The surface of TonB covered by this binder centred on an exposed strand near the end of the target chain, flanked by loops bearing aromatic side chains and arginines. The target came from Variovorax, and its sequence may represent one domain of this energy transducer. The structures and binding effects described here were all computed, and none was measured.

Target sequence: MAACRDLGTPIFPTLVFPRAAREAHQDGWVILEHDVVDGRMTNIRVVASSPQGMFEESVTTWAPSVYFPLQKDGRGCRRPFVFHNQ

Starting 80-residue minibinder: MKTYIIRITTTEDGKFIVEVFRGSNLISISFLDTFDELIEDIRKMFGDEKLLEFIRKQYELHKKFGFTEFGVIYEPDDNN

Structure prediction before any mutation:
Amino acid sequence: MAACRDLGTPIFPTLVFPRAAREAHQDGWVILEHDVVDGRMTNIRVVASSPQGMFEESVTTWAPSVYFPLQKDGRGCRRPFVFHNQ
Amino acid sequence: MKTYIIRITTTEDGKFIVEVFRGSNLISISFLDTFDELIEDIRKMFGDEKLLEFIRKQYELHKKFGFTEFGVIYEPDDNN
Repeated sequence: MAACRDLGTPIFPTLVFPRAAREAHQDGWVILEHDVVDGRMTNIRVVASSPQGMFEESVTTWAPSVYFPLQKDGRGCRRPFVFHNQ
Repeated sequence: MKTYIIRITTTEDGKFIVEVFRGSNLISISFLDTFDELIEDIRKMFGDEKLLEFIRKQYELHKKFGFTEFGVIYEPDDNN
């Protein structure tokens, strides 16, 4: 049992777009790896990102507050988040 | 300041689910048969050709690397 498919539509809290990236019109991306247990993301880590130091904190401080109401479990999930401000 | 999350999922039968969040609110969920329909759905909502070009590029990259979903964190240009 490991698939992260069919977890349903999450409830996303507001994500903070980094001020430095907004002001520089800097695009970027973060790939999270995590599990979902009891509707919450757990064991959250950034496995890749670009540019380094720009977007990671926004995603890692936000991710614990994401909630999947269907409460299906998932393991070894990888989720890309791409940032665009132009 | 308005931050959107656009969650794009490709289903096993090659169709698409687009979920649009503004802040903490889900404001749209669409089920689309083709990528062109996905692009038109997002164009109707935002009217931002730069966003559409960004999404096209991201879709091709994520498809190439085997991701079936990705989230776009988007702040519209504000010319006010």

The binder's fourth strand paired with target P80, V82 and H84 through backbone hydrogen bonds, with its second helix alongside. Each trial altered the parent sequence, meaning the best design up to that point.

Trial 1 combined I73->F and E75->H on the pairing strand. I73 had rested against target L15, F81 and F83, while E75 had formed a salt bridge with target R22. Predicted binding was much weaker. No reliable bound arrangement emerged, so crowding by the ring and loss of the charge pair remained only possible explanations.

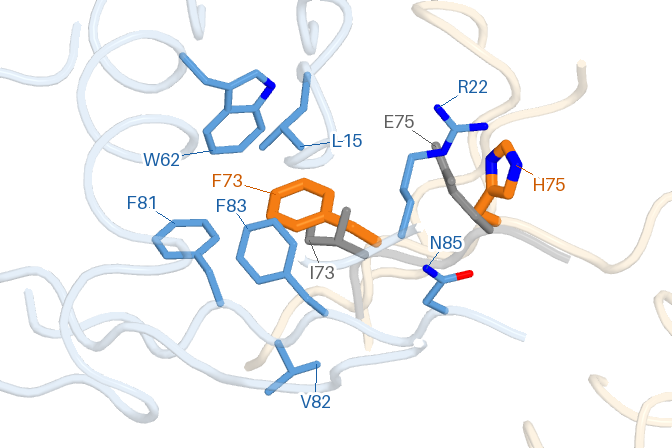
I73->F and E75->H near target L15, R22, F81 and F83, with old side chains gray, new ones orange and target residues blue. Here and below, any dashes link polar atoms that lie close in one sampled model; the text follows the consensus of the predictions, so the two can differ.

Trial 2 shortened two side chains with I5->V and E12->D. I5 had touched target F12 and W62, and E12 had paired with target R5. The result was a large predicted loss. The binder could not be placed with confidence; either shorter residue may have fallen short of its partners.

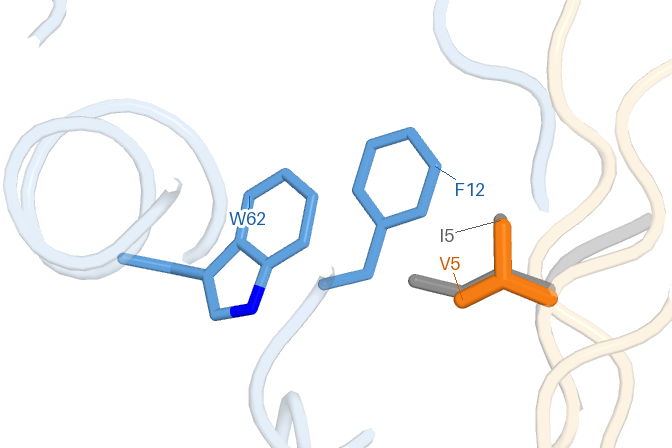
I5->V beside target F12 and W62.

In trial 3, H62->M replaced a second-helix histidine lying against target P80. Predicted binding was stronger, and the swap was kept. Methionine touched the same proline, whose nonpolar ring probably suited a flexible, greasy neighbour better.

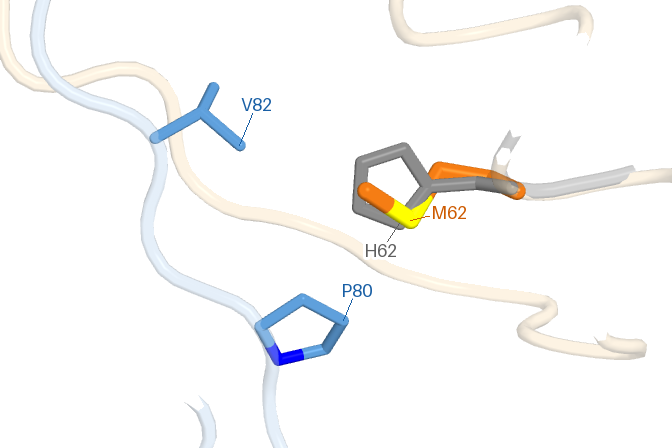
H62->M beside target P80 and V82.

Trial 4 made Y74->Q on the pairing strand, where tyrosine had leaned on target H84. This was predicted to be very damaging. Glutamine hydrogen-bonded to target Q86 but gave up H84, and binder V72 lost target V82. A new polar bond apparently could not replace the ring's packing.

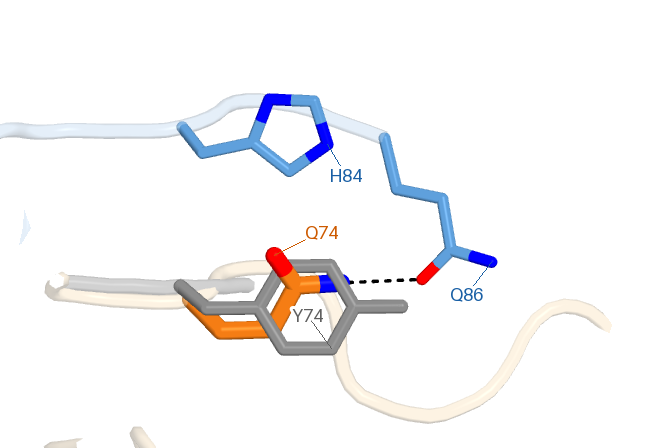
Y74->Q near target H84 and Q86.

Trial 5 tested D77->P at a loop residue that had touched target Q86. The swap was predicted to be tolerated, leaving the parent sequence in place. Proline only grazed Q86, suggesting that this contact contributed little.

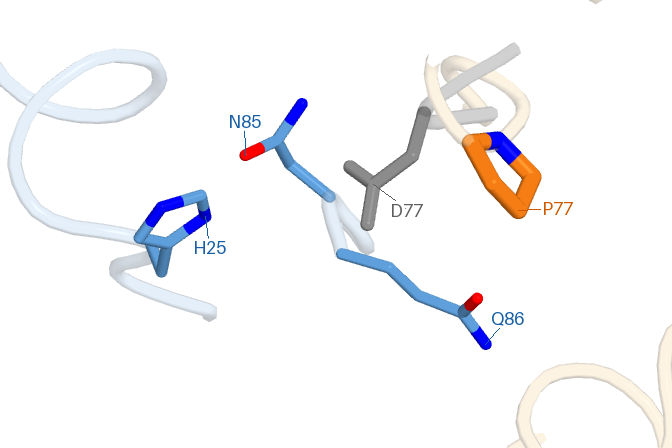
D77->P near target H25, N85 and Q86.

For trial 6, F70->M changed a strand residue resting on target P80. Predicted binding hardly moved, and F70 stayed. Methionine kept the contact, so nonpolar bulk seemed sufficient without a ring.

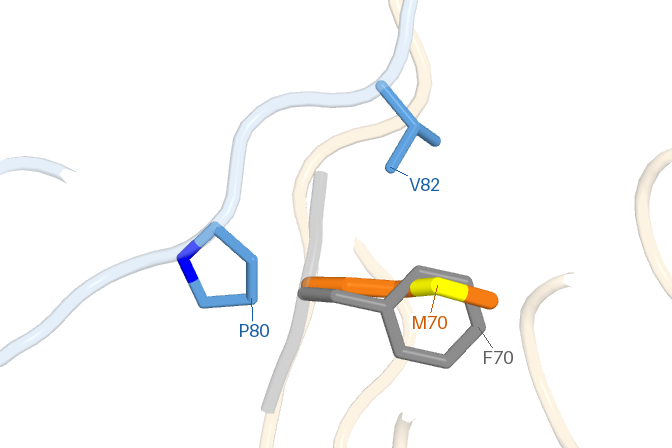
F70->M beside target P80 and V82.

Trial 7 joined I29->Y with E69->I. Third-strand I29 had only brushed target T9, whereas E69 had made a salt bridge with target R79. This was a much poorer predicted binder. Tyrosine found no lasting partner, and isoleucine merely grazed target P80. The missing salt bridge was a plausible cause, though the tyrosine could also have contributed.

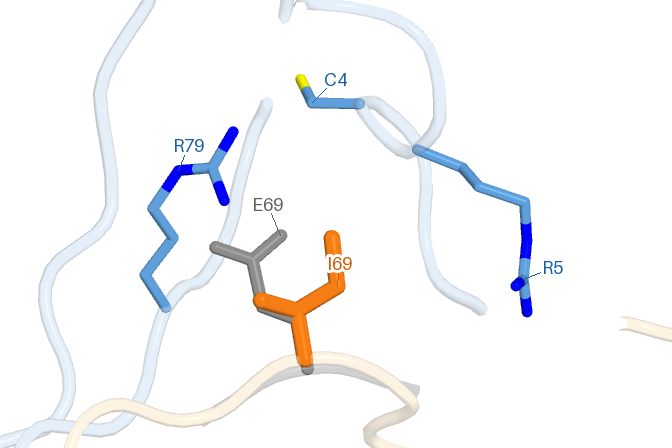
E69->I near target C4, R5 and R79.

Trial 8 introduced F54->E and D77->Q. In the second helix, F54 had covered target D27, V82, F83 and H84, while D77 had touched target Q86. The pair was expected to hurt badly. Q77 gained a backbone hydrogen bond to Q86, but E54 lost the ring's packing and brought a negative charge near D27, the likelier problem.

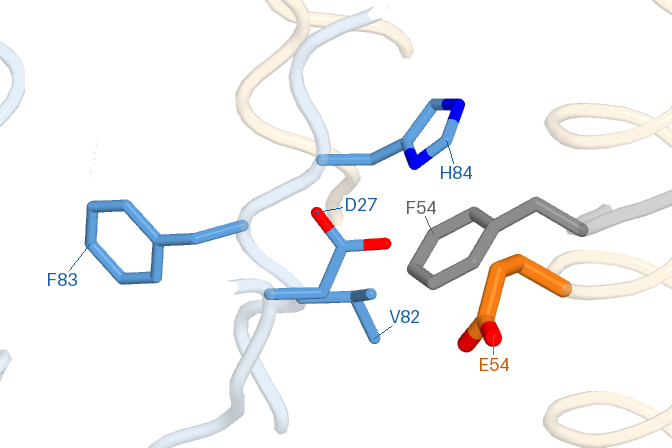
F54->E among target D27, V82, F83 and H84.

Trial 9 paired L51->V with E75->M. Helical L51 had touched target H84, and E75 had engaged target F17, R22, H84 and N85. Predicted binding was far weaker. V51 still reached H84, and M75 retained packing and backbone pairing but could not form the R22 salt bridge. Either that loss or valine's poor fit to helices might have been responsible.

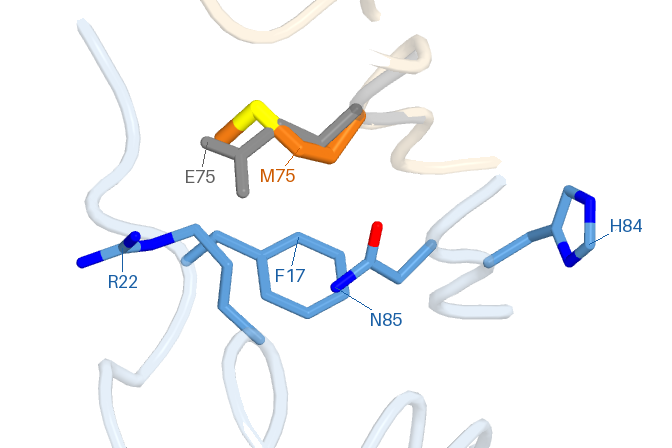
E75->M among target F17, R22, H84 and N85.

Trial 10 brought together T68->P and I73->V. Loop residue T68 had scarcely reached target R5, and I73 had sat against target L15, F81 and F83. The outcome was a predicted gain, and both swaps entered the parent sequence. P68 now lay against R5, while V73 preserved the nonpolar contacts. Proline may have steadied the loop, but the credit could not be divided.

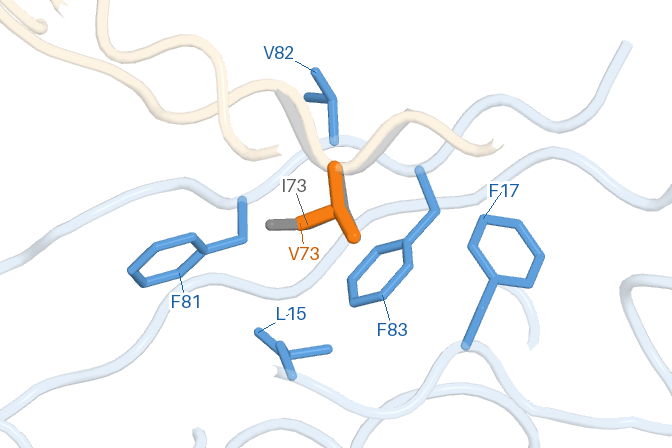
I73->V among target L15, F17, F81, V82 and F83.

In trial 11, P68->M replaced the proline resting on target R5. Predicted binding was weaker. Methionine held no consistent target contact, and neighbouring binder F67 lost target M1, supporting the idea that proline positioned this loop.

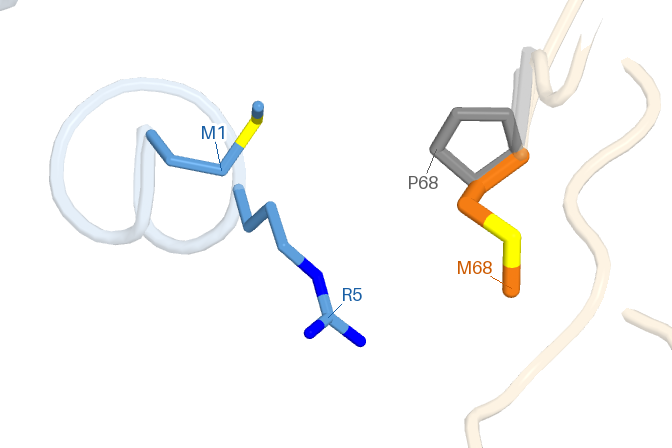
P68->M near target M1 and R5.

Trial 12 made V73->I and E75->M. V73 had touched target L15, F81 and F83, and E75 had paired with target R22. The combination was expected to hurt. I73 additionally reached target F17, while M75 kept the backbone bonds without the salt bridge. Losing that charge pair may have mattered, though the return to isoleucine could have too.

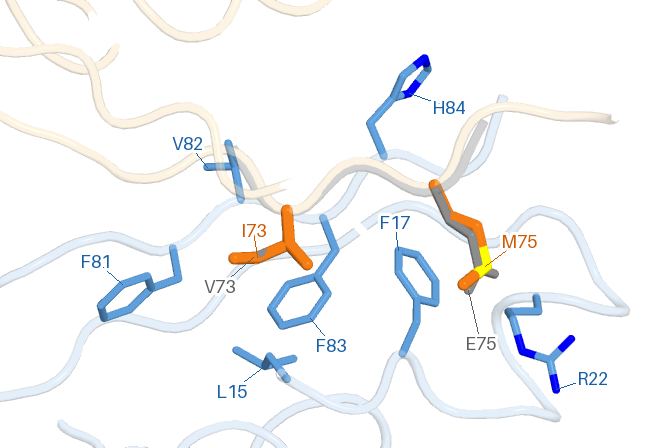
V73->I and E75->M near target L15, F17, R22, F81 and F83.

Trial 13 combined T11->E and G71->A. First-strand T11 had skimmed target R5, and G71 had made backbone bonds to target P80 and V82. Predicted binding was essentially unchanged, and neither swap was kept. E11 stayed marginal, while A71 gained target F81 as binder V73 lost it, perhaps an even trade.

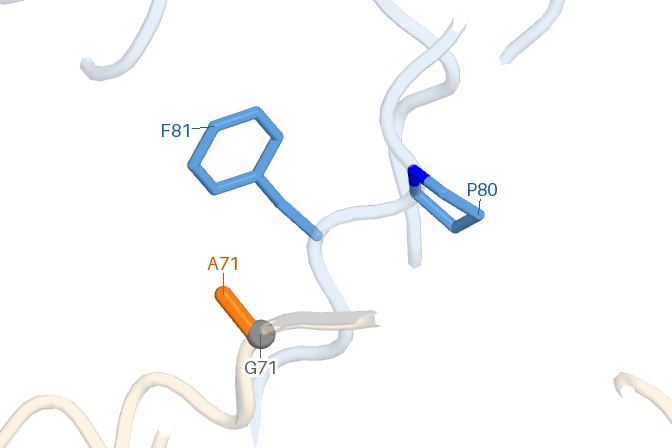
G71->A beside target P80 and F81.

Trial 14 installed tyrosines through T10->Y and G66->Y. The backbone of T10 had bonded to target R5, and loop residue G66 had just brushed target M1. A large predicted loss followed. Y10 kept its bond and Y66 found no stable partner, while binder F54, F67 and F70 each lost a contact. Added bulk may have distorted the binder, but the contacts did not single out either swap.

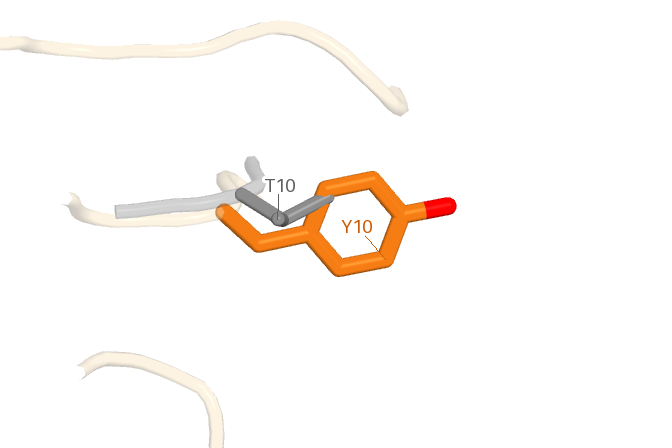
T10->Y, with no target residue close enough to be drawn.

Trial 15 tested G71->A alone, at the glycine paired with target P80 and V82. It was predicted to be tolerated, without displacing the parent sequence. Alanine again took over target F81 from binder V73. The matching outcome suggested that T11->E had also done little.

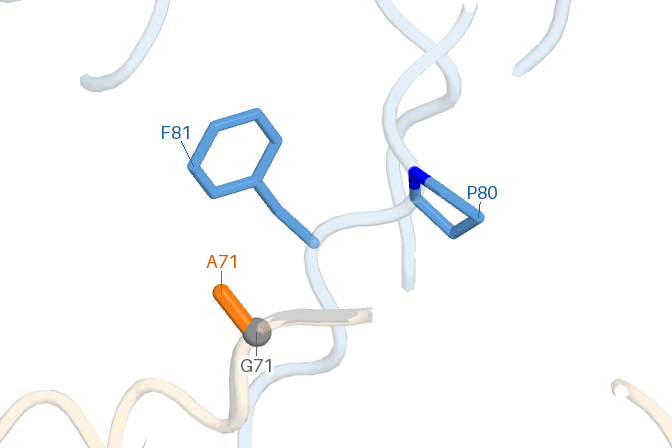
G71->A next to target P80 and F81.

Trial 16 coupled L51->G with P68->E, replacing residues that had touched target H84 and R5, respectively. The design was a far poorer predicted binder. E68 made a salt bridge with R5, but G51 nearly lost H84. Glycine may have loosened the helix, and removing proline may have relaxed the loop.

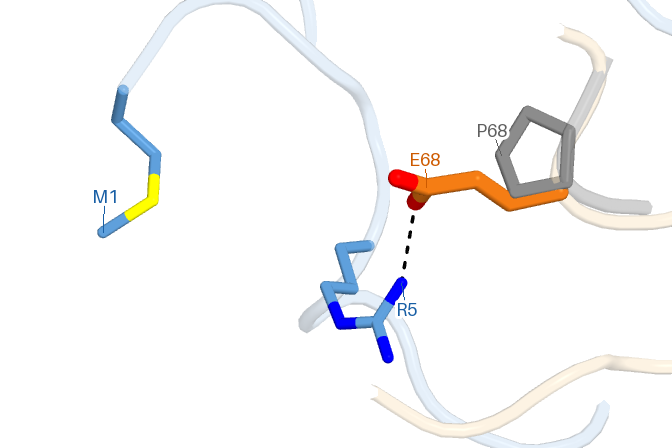
P68->E near target M1 and R5.

Trial 17 combined G71->F and P76->R on the pairing strand. G71 had bonded to target P80 and V82 through its backbone, while P76 had lacked a regular partner. The swaps were predicted to be advantageous, and both were kept. F71 retained those bonds and took over target F81, while R76 and binder Y74 touched target Q86. A broader ring than alanine could offer, or a better-seated strand end, might explain the gain; neither swap was tested alone.

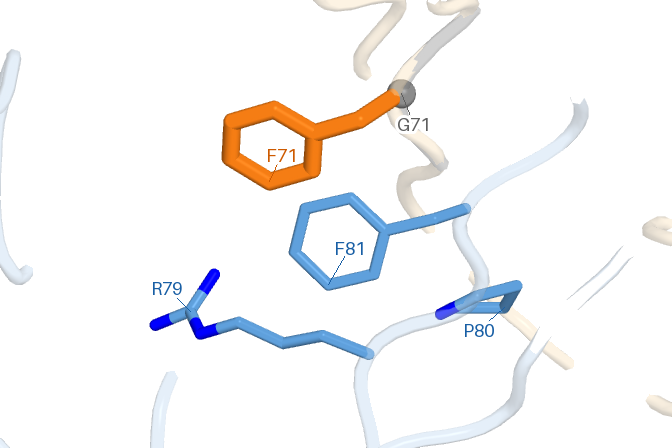
G71->F beside target R79, P80 and F81.

That design was the best overall and a far better predicted binder than the start, carrying H62->M, T68->P, G71->F, I73->V and P76->R.

Final sequence: MKTYIIRITTTEDGKFIVEVFRGSNLISISFLDTFDELIEDIRKMFGDEKLLEFIRKQYELMKKFGFPEFFVVYERDDNN

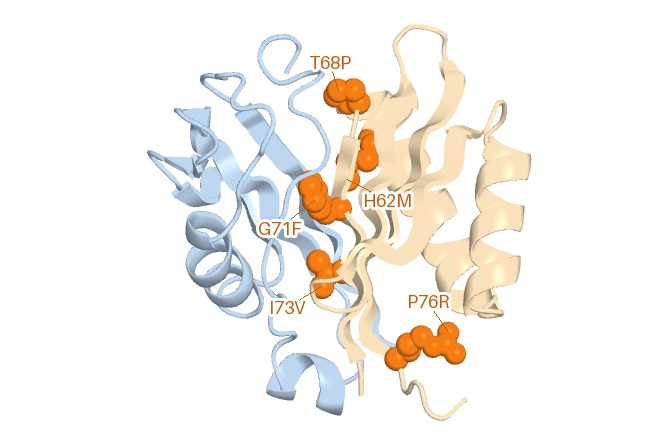
The final complex, with the target pale blue, the binder pale orange and side chains that differ from the start as orange spheres.

The predictions favored a binder whose residues 71, 73 and 75 paired with the target backbone from P80 to Q86, surrounded by nonpolar packing. On the binder, that meant methionine at 62 and phenylalanine or methionine at 70 against target P80, tyrosine at 74 against target H84, and proline at 68 beside target R5. Phenylalanine at 71, valine at 73 and arginine at 76 were favored as members of pairs.

Combined swaps also suggested, less firmly, keeping binder F54 over target V82, L51 against target H84, and I5 against target F12 and W62, along with glutamates at 12, 69 and 75 facing target R5, R79 and R22. The predictions argued against negative charge near target D27, tyrosines added at 10 and 66 together, and giving up established packing for a new hydrogen bond or salt bridge.